# A minibinder for a heat shock factor-binding 1 family protein

The surface covered by the binder is a composite of exposed strand backbone, loops, a helical face and scattered charged side chains. It belongs to our target, a heat shock factor-binding 1 family protein from Mammaliicoccus sciuri, shown here possibly as a single domain.

Target sequence: MITVYLFDGTPVDVWSEQEMPENSTLIPPTDGLYQPRKFDPETGTWSGATKEEWESSLPVNVEYPTDDTKDKEIDDMKKRIDELERLIQQLLQGTD

Starting minibinder, 63 residues: SPYLYEFARYVADRLARALGPDWEGLVDPNPIREPDGVIYQGVLRDRREPSRFQYVNVTFRRR

In silico complex, binder last:
Amino acid sequence: MITVYLFDGTPVDVWSEQEMPENSTLIPPTDGLYQPRKFDPETGTWSGATKEEWESSLPVNVEYPTDDTKDKEIDDMKKRIDELERLIQQLLQGTD
Amino acid sequence: SPYLYEFARYVADRLARALGPDWEGLVDPNPIREPDGVIYQGVLRDRREPSRFQYVNVTFRRR
Repeated sequence: MITVYLFDGTPVDVWSEQEMPENSTLIPPTDGLYQPRKFDPETGTWSGATKEEWESSLPVNVEYPTDDTKDKEIDDMKKRIDELERLIQQLLQGTD
Repeated sequence: SPYLYEFARYVADRLARALGPDWEGLVDPNPIREPDGVIYQGVLRDRREPSRFQYVNVTFRRR
């Protein structure tokens, strides 16, 4: 599965390049470009908002702290996923 | 981080579901990196009428 980008910057997951939408590119947006972003297929380049423009216009921003406590919560989530994978493998191998 | 990206996707999906069954949340896996955090940029879009959309960001910031 790969991520491709519509010309308006929308990320879309597809199974292969053969499944890419017509108005899409494999070229990811340039680092540091804020929404809204736009790809010009004639020049092969991205454009977008500056940080300042984005901060003044963004209607929805969901913010989470990443301190030592949150890092521990993320680690706990990783361990839970590993445990689920092991349990699923045991179920597939050892179903009585 | 793949785990932060996966959480950002979960948040976007929950917000899209709150808008309605035809809405989807889509998140760019390449975040904007700042000295004190990362910003995953996304969009909530109506599949039936794609001109109806809302930009959403999920920001993980060190305090």

The binder's fourth strand pairs with the target's backbone from V60 to T66. Its second and third strands meet the target loop around Y34, its first strand and the following loop lie near target Y5 and P11, and its helix touches target Y64 and M77.

All structures and binding effects here are computed, not measured. Each step makes one mutation in the running best, initially the starting design.

## 1. L to I at position 26

Binder L26, in the first strand, rests against target P11. Bearing isoleucine here, the binder is predicted to bind less strongly. I26 still touches P11, so the contacts do not explain the loss; branching nearer the backbone may fit less well. Leucine stays.

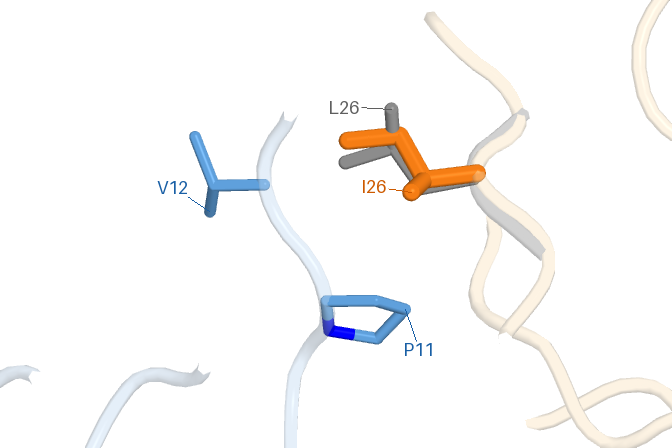
L to I at position 26 near target P11 and V12, with the old binder laid onto the new pose, the old side chain gray, the new one orange and target residues blue. The close-ups each come from a single predicted structure, whose polar contacts are dashed; only those that persist from model to model count as bonds in the text.

## 2. I to K at position 32

Binder I32, in the second strand, lies against target Y34. For the lysine variant, predicted binding deteriorates.

K32 keeps that contact and hydrogen-bonds to the backbone of target L33. Binder Q41 loses its own bond to L33, while binder Y55 gains a backbone bond to target V60. The new positive charge sits near target R37, and repulsion plausibly outweighs the gains. We keep isoleucine.

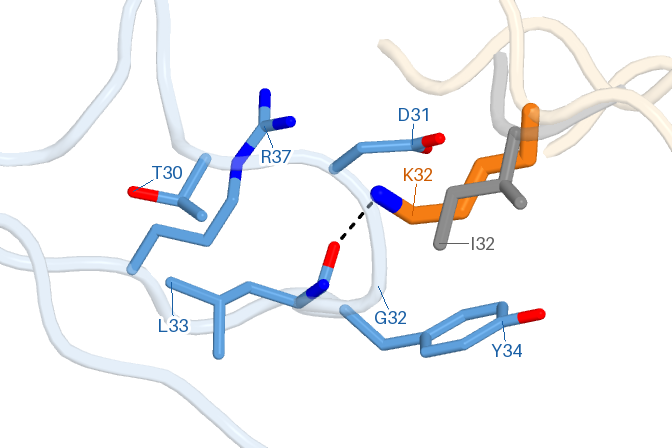
I to K at position 32, with target G32, L33, Y34 and R37.

## 3. G to A at position 25

Binder G25, in the first strand, has no lasting contact with the target. The predicted outcome for alanine is a large gain of affinity, and this variant becomes the running best.

A25 makes no steady contact either, but others appear: binder D28 touches target P11, the backbone of binder R33 hydrogen-bonds to target D31, and binder N57 bonds to target Q35. Alanine allows fewer backbone conformations than glycine, so it may hold the binder in a shape that suits the target.

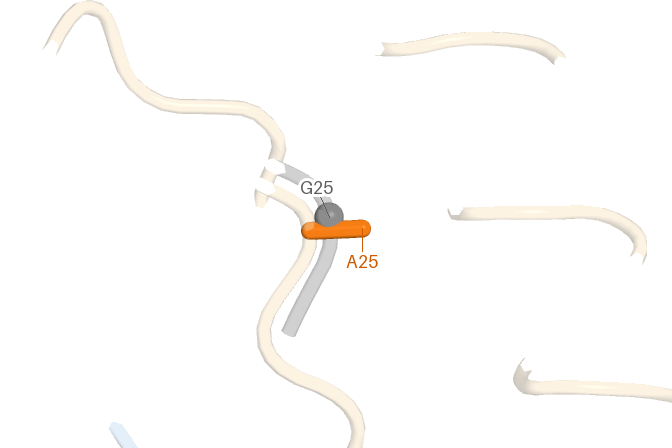
G to A at position 25, with the old binder laid onto the new pose and no target residue near enough to draw.

## 4. V to Y at position 56

Binder V56, in the fourth strand, touches target V60. With tyrosine, the modelled binder holds the target far more loosely.

Y56 still meets V60, and binder Q41 gains contact with target Y34. However, both hydrogen bonds gained in step 3 disappear, as does a contact between binder Q54 and target L92. The bulky ring probably shifts the surrounding interface. Valine remains.

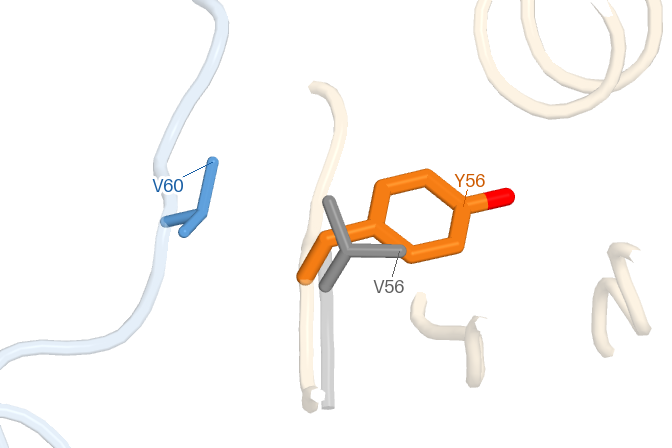
V to Y at position 56, beside target V60.

## 5. L to E at position 26

In the running best, binder L26 touches both T10 and P11 of the target. Bearing glutamate, the binder is expected to bind much less strongly. No reliable bound arrangement emerges, so new contacts are unknown. Pressing a charge against proline's nonpolar ring is likely costly, and the mutation is dropped.

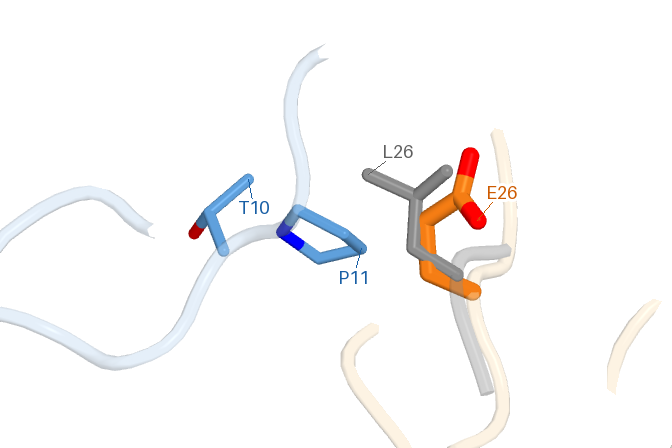
L to E at position 26, with target T10 and P11.

## 6. I to T at position 39

Binder I39, in the third strand, leans on target Y34. For the threonine variant, predicted binding improves, and the mutation joins A25 in the running best.

T39 has no persistent target contact, and binder T59 loses its hydrogen bond to target N61. These changes do not account for the gain. Perhaps a smaller, polar residue that still favors a strand is more comfortable at the interface's margin.

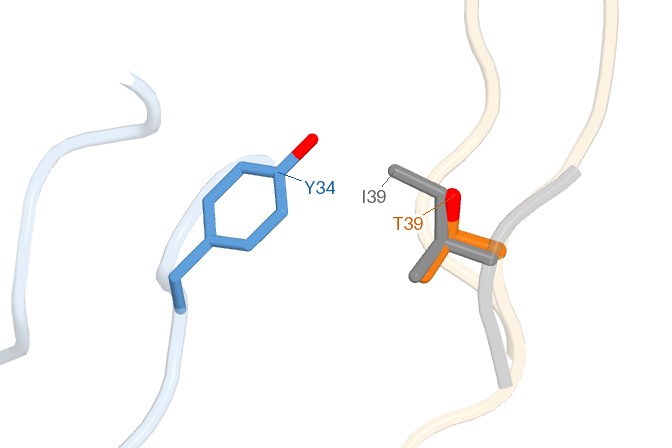
I to T at position 39, near target Y34.

## 7. Y to Q at position 55

Binder Y55, in the fourth strand, nestles against target Q35, P36 and W54. The predicted outcome for glutamine is a large loss of affinity. The binder's placement becomes uncertain, possibly because a flexible amide cannot replace a broad ring against proline and tryptophan. Tyrosine stays.

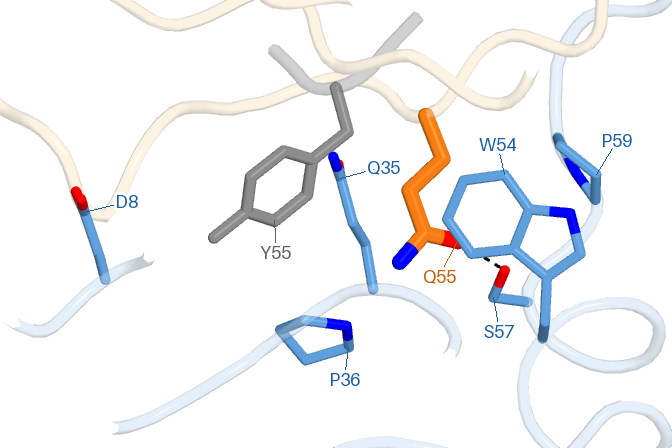
Y to Q at position 55, with target Q35, P36 and W54.

## 8. E to T at position 34

Binder E34, in the second strand, hydrogen-bonds to target Y34 and forms a salt bridge with target K51. With threonine, computed binding is far looser, and the complex cannot be modelled with confidence. Short and neutral, threonine probably cannot serve both partners. The running best is unchanged.

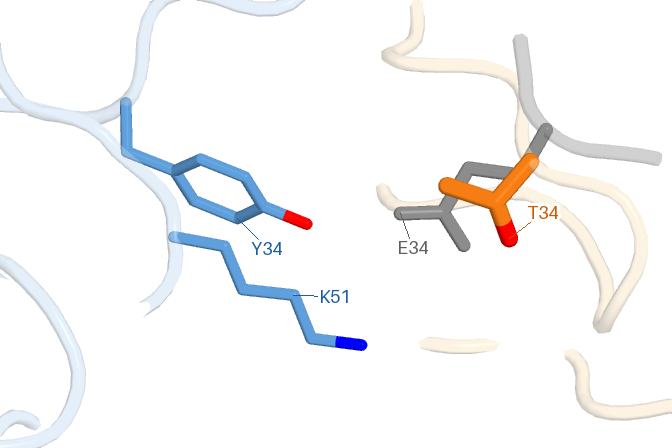
E to T at position 34, with target Y34 and K51.

## 9. E to R at position 34

The same binder glutamate, partner to target Y34 and K51, now becomes arginine. Bearing this mutation, the binder is predicted to bind far less strongly, again without a dependable structure. Arginine has length but would bring positive charge toward K51. Together, steps 8 and 9 suggest that the negative charge matters, and E34 is kept.

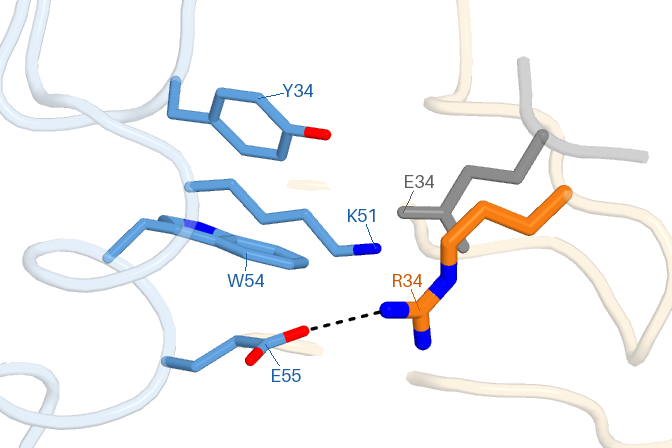
E to R at position 34, with target Y34, K51, W54 and E55.

## 10. V to L at position 58

Binder V58, in the fourth strand, contacts target Y64. For the leucine variant, predicted binding deteriorates sharply. L58 touches target V62 instead of Y64. Both side chains are hydrophobic, but compact valine may fit the ring better and support the strand more firmly. We retain valine.

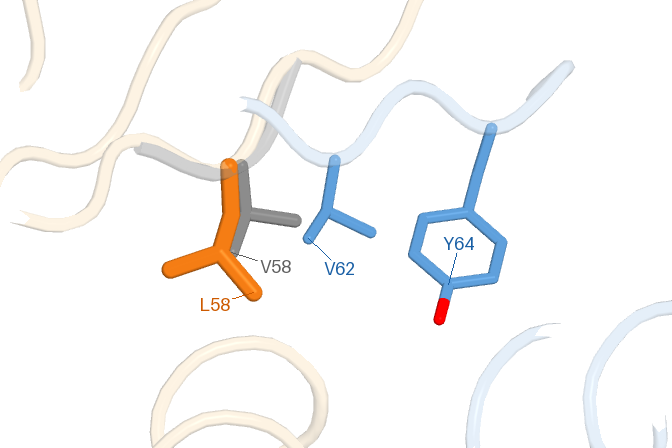
V to L at position 58, with target V62 and Y64.

## 11. L to Y at position 26

Binder L26, lying on target T10 and P11, is exchanged for an aromatic residue. The predicted outcome is a large loss of affinity.

Y26 touches only P11. Binder D28 loses its hydrogen bond and packing with target Y5, and binder L19 parts from target Q89. Since isoleucine, glutamate and tyrosine all fare worse, the site seems to favor leucine's particular shape as well as its nonpolar character. L26 stays.

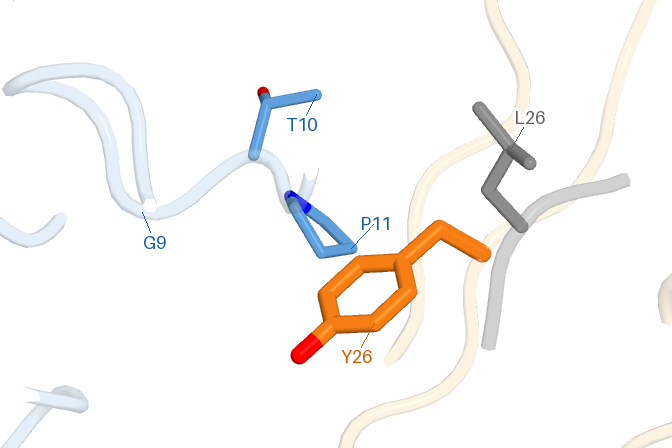
L to Y at position 26, with target G9, T10 and P11.

## 12. R to H at position 61

Binder R61, ending the fourth strand, lies against target E63 and forms a salt bridge with it, though it is also near the positive target K51. Its backbone pairs with target Y64 and T66. With histidine, the binder is expected to bind more loosely.

H61 preserves the packing and pairing, hydrogen-bonds to E63 and adds a backbone bond to T66. These apparently do not make up for the lost salt bridge, so arginine remains.

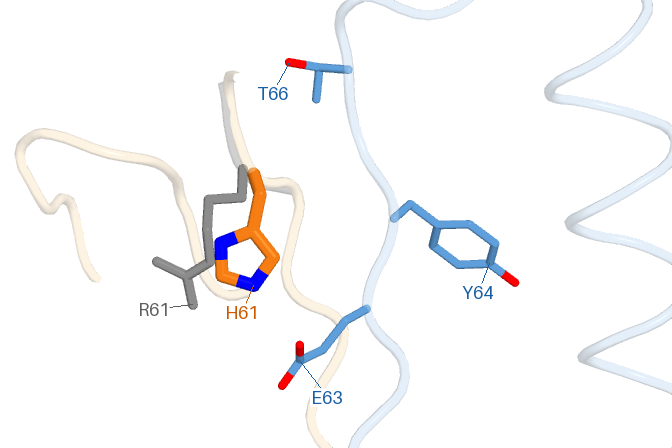
R to H at position 61, with target E63, Y64 and T66.

## 13. D to R at position 28

Binder D28, in a loop, touches target Y5 and P11, hydrogen-bonds to Y5 and forms a salt bridge with target R37. Bearing arginine, the binder is predicted to bind much less strongly. No trustworthy pose results; attraction to R37 has presumably turned into repulsion. The mutation is discarded.

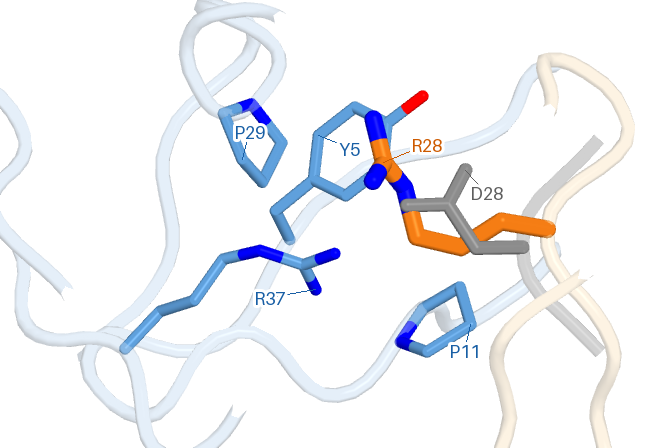
D to R at position 28, with target Y5, P11, P29 and R37.

## 14. T to L at position 59

Binder T59, in the fourth strand, pairs through its backbone with target V62 and Y64 and touches target E63. For the leucine variant, computed binding deteriorates greatly, leaving the bound geometry unresolved. Small, polar, strand-favoring threonine probably suits this paired segment better than a larger nonpolar group beside E63. Threonine stays.

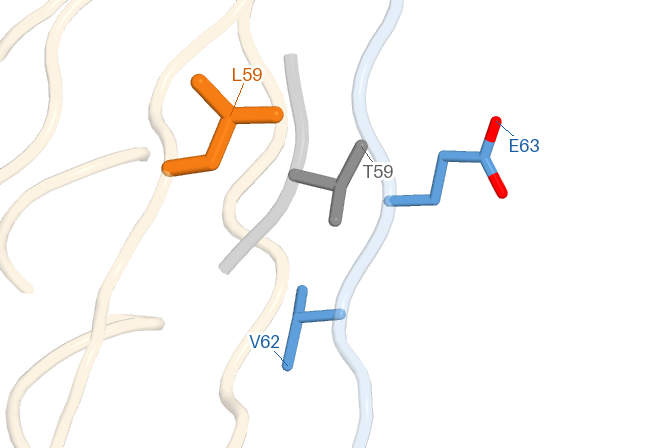
T to L at position 59 near target V62 and E63, with the variant laid onto the earlier design's pose.

## 15. N to L at position 57

Binder N57, also in the fourth strand, hydrogen-bonds to target Q35, touches target W54 and pairs with the backbone of target V60 and V62. The predicted outcome for leucine is a large loss of affinity.

L57 keeps the pairing and the W54 contact and also reaches target Y34 and N61, while binder T59 regains its bond to N61. The bond to Q35 is gone, however, suggesting that a well-placed polar interaction is worth more here than extra packing. We keep asparagine.

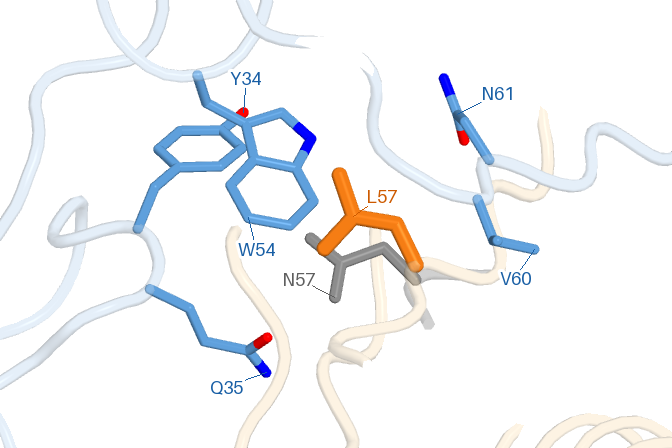
N to L at position 57, with target Y34, Q35, W54, V60 and N61.

## 16. F to E at position 60

Binder F60, in the fourth strand, covers target Y64 and T66. With glutamate, the modelled binder holds on far more loosely.

E60 touches only Y64. Binder S1 and L4 gain contact with that tyrosine, but binder V11 and V58 lose it, and binder T59 leaves target E63. The charge likely disrupts a hydrophobic cluster around Y64. Phenylalanine remains.

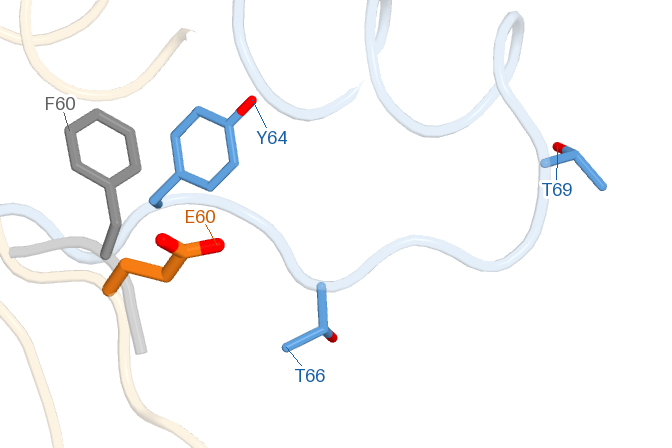
F to E at position 60, with target Y64, T66 and T69.

## 17. D to Y at position 28

Binder D28, which engages target Y5, P11 and R37, now becomes tyrosine. Bearing this mutation, the binder is predicted to bind far less strongly and cannot be placed reliably. Like arginine, tyrosine adds bulk and removes the negative charge, and either change could be responsible. Aspartate stays.

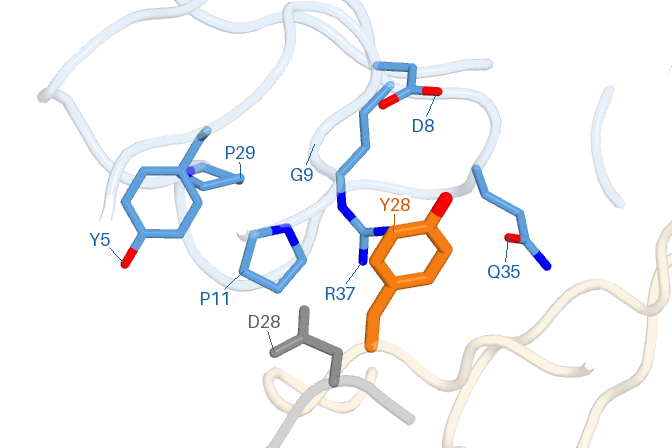
D to Y at position 28, with target Y5, P11 and R37 among the residues drawn.

## What this target wants from a binder

The best design overall comes from step 6 and carries G to A at position 25 and I to T at position 39. It is predicted to bind far better than the starting design, with a confidently modelled interface.

Final sequence: SPYLYEFARYVADRLARALGPDWEALVDPNPIREPDGVTYQGVLRDRREPSRFQYVNVTFRRR

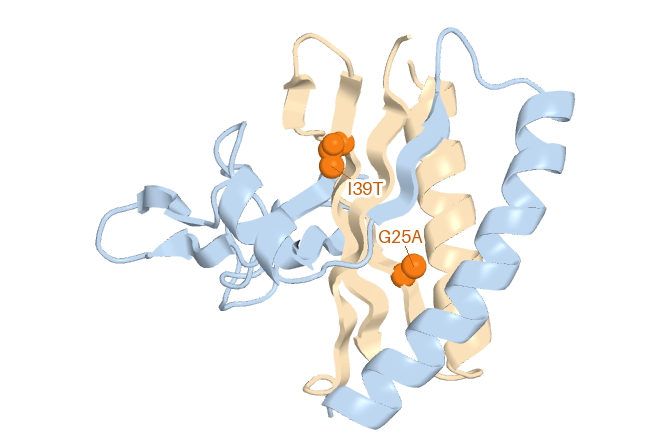
The final complex, with the target pale blue, the binder pale orange and the changed side chains, A25 and T39, as orange spheres.

The predictions favor a fourth binder strand paired with target V60 to T66. Along it, they prefer aromatic rings at binder positions 55 and 60, compact valines at 56 and 58, a hydrogen-bonding amide at 57, threonine at 59 and a positive charge at 61, facing target E63. The binder's helix adds nonpolar contacts with target M77, I81 and I88, although no step tests these.

Elsewhere, the predictions favor acidic residues at binder positions 28 and 34, each meeting a target tyrosine and a positive charge, and leucine at 26 against target P11. Alanine at 25 and threonine at 39 help without steady target contacts, so positions beside the interface deserve attention.

The changes to avoid, according to the models, are removing the salt bridges, putting positive charge near target R37, charging the nonpolar contacts and enlarging the fourth strand's small side chains.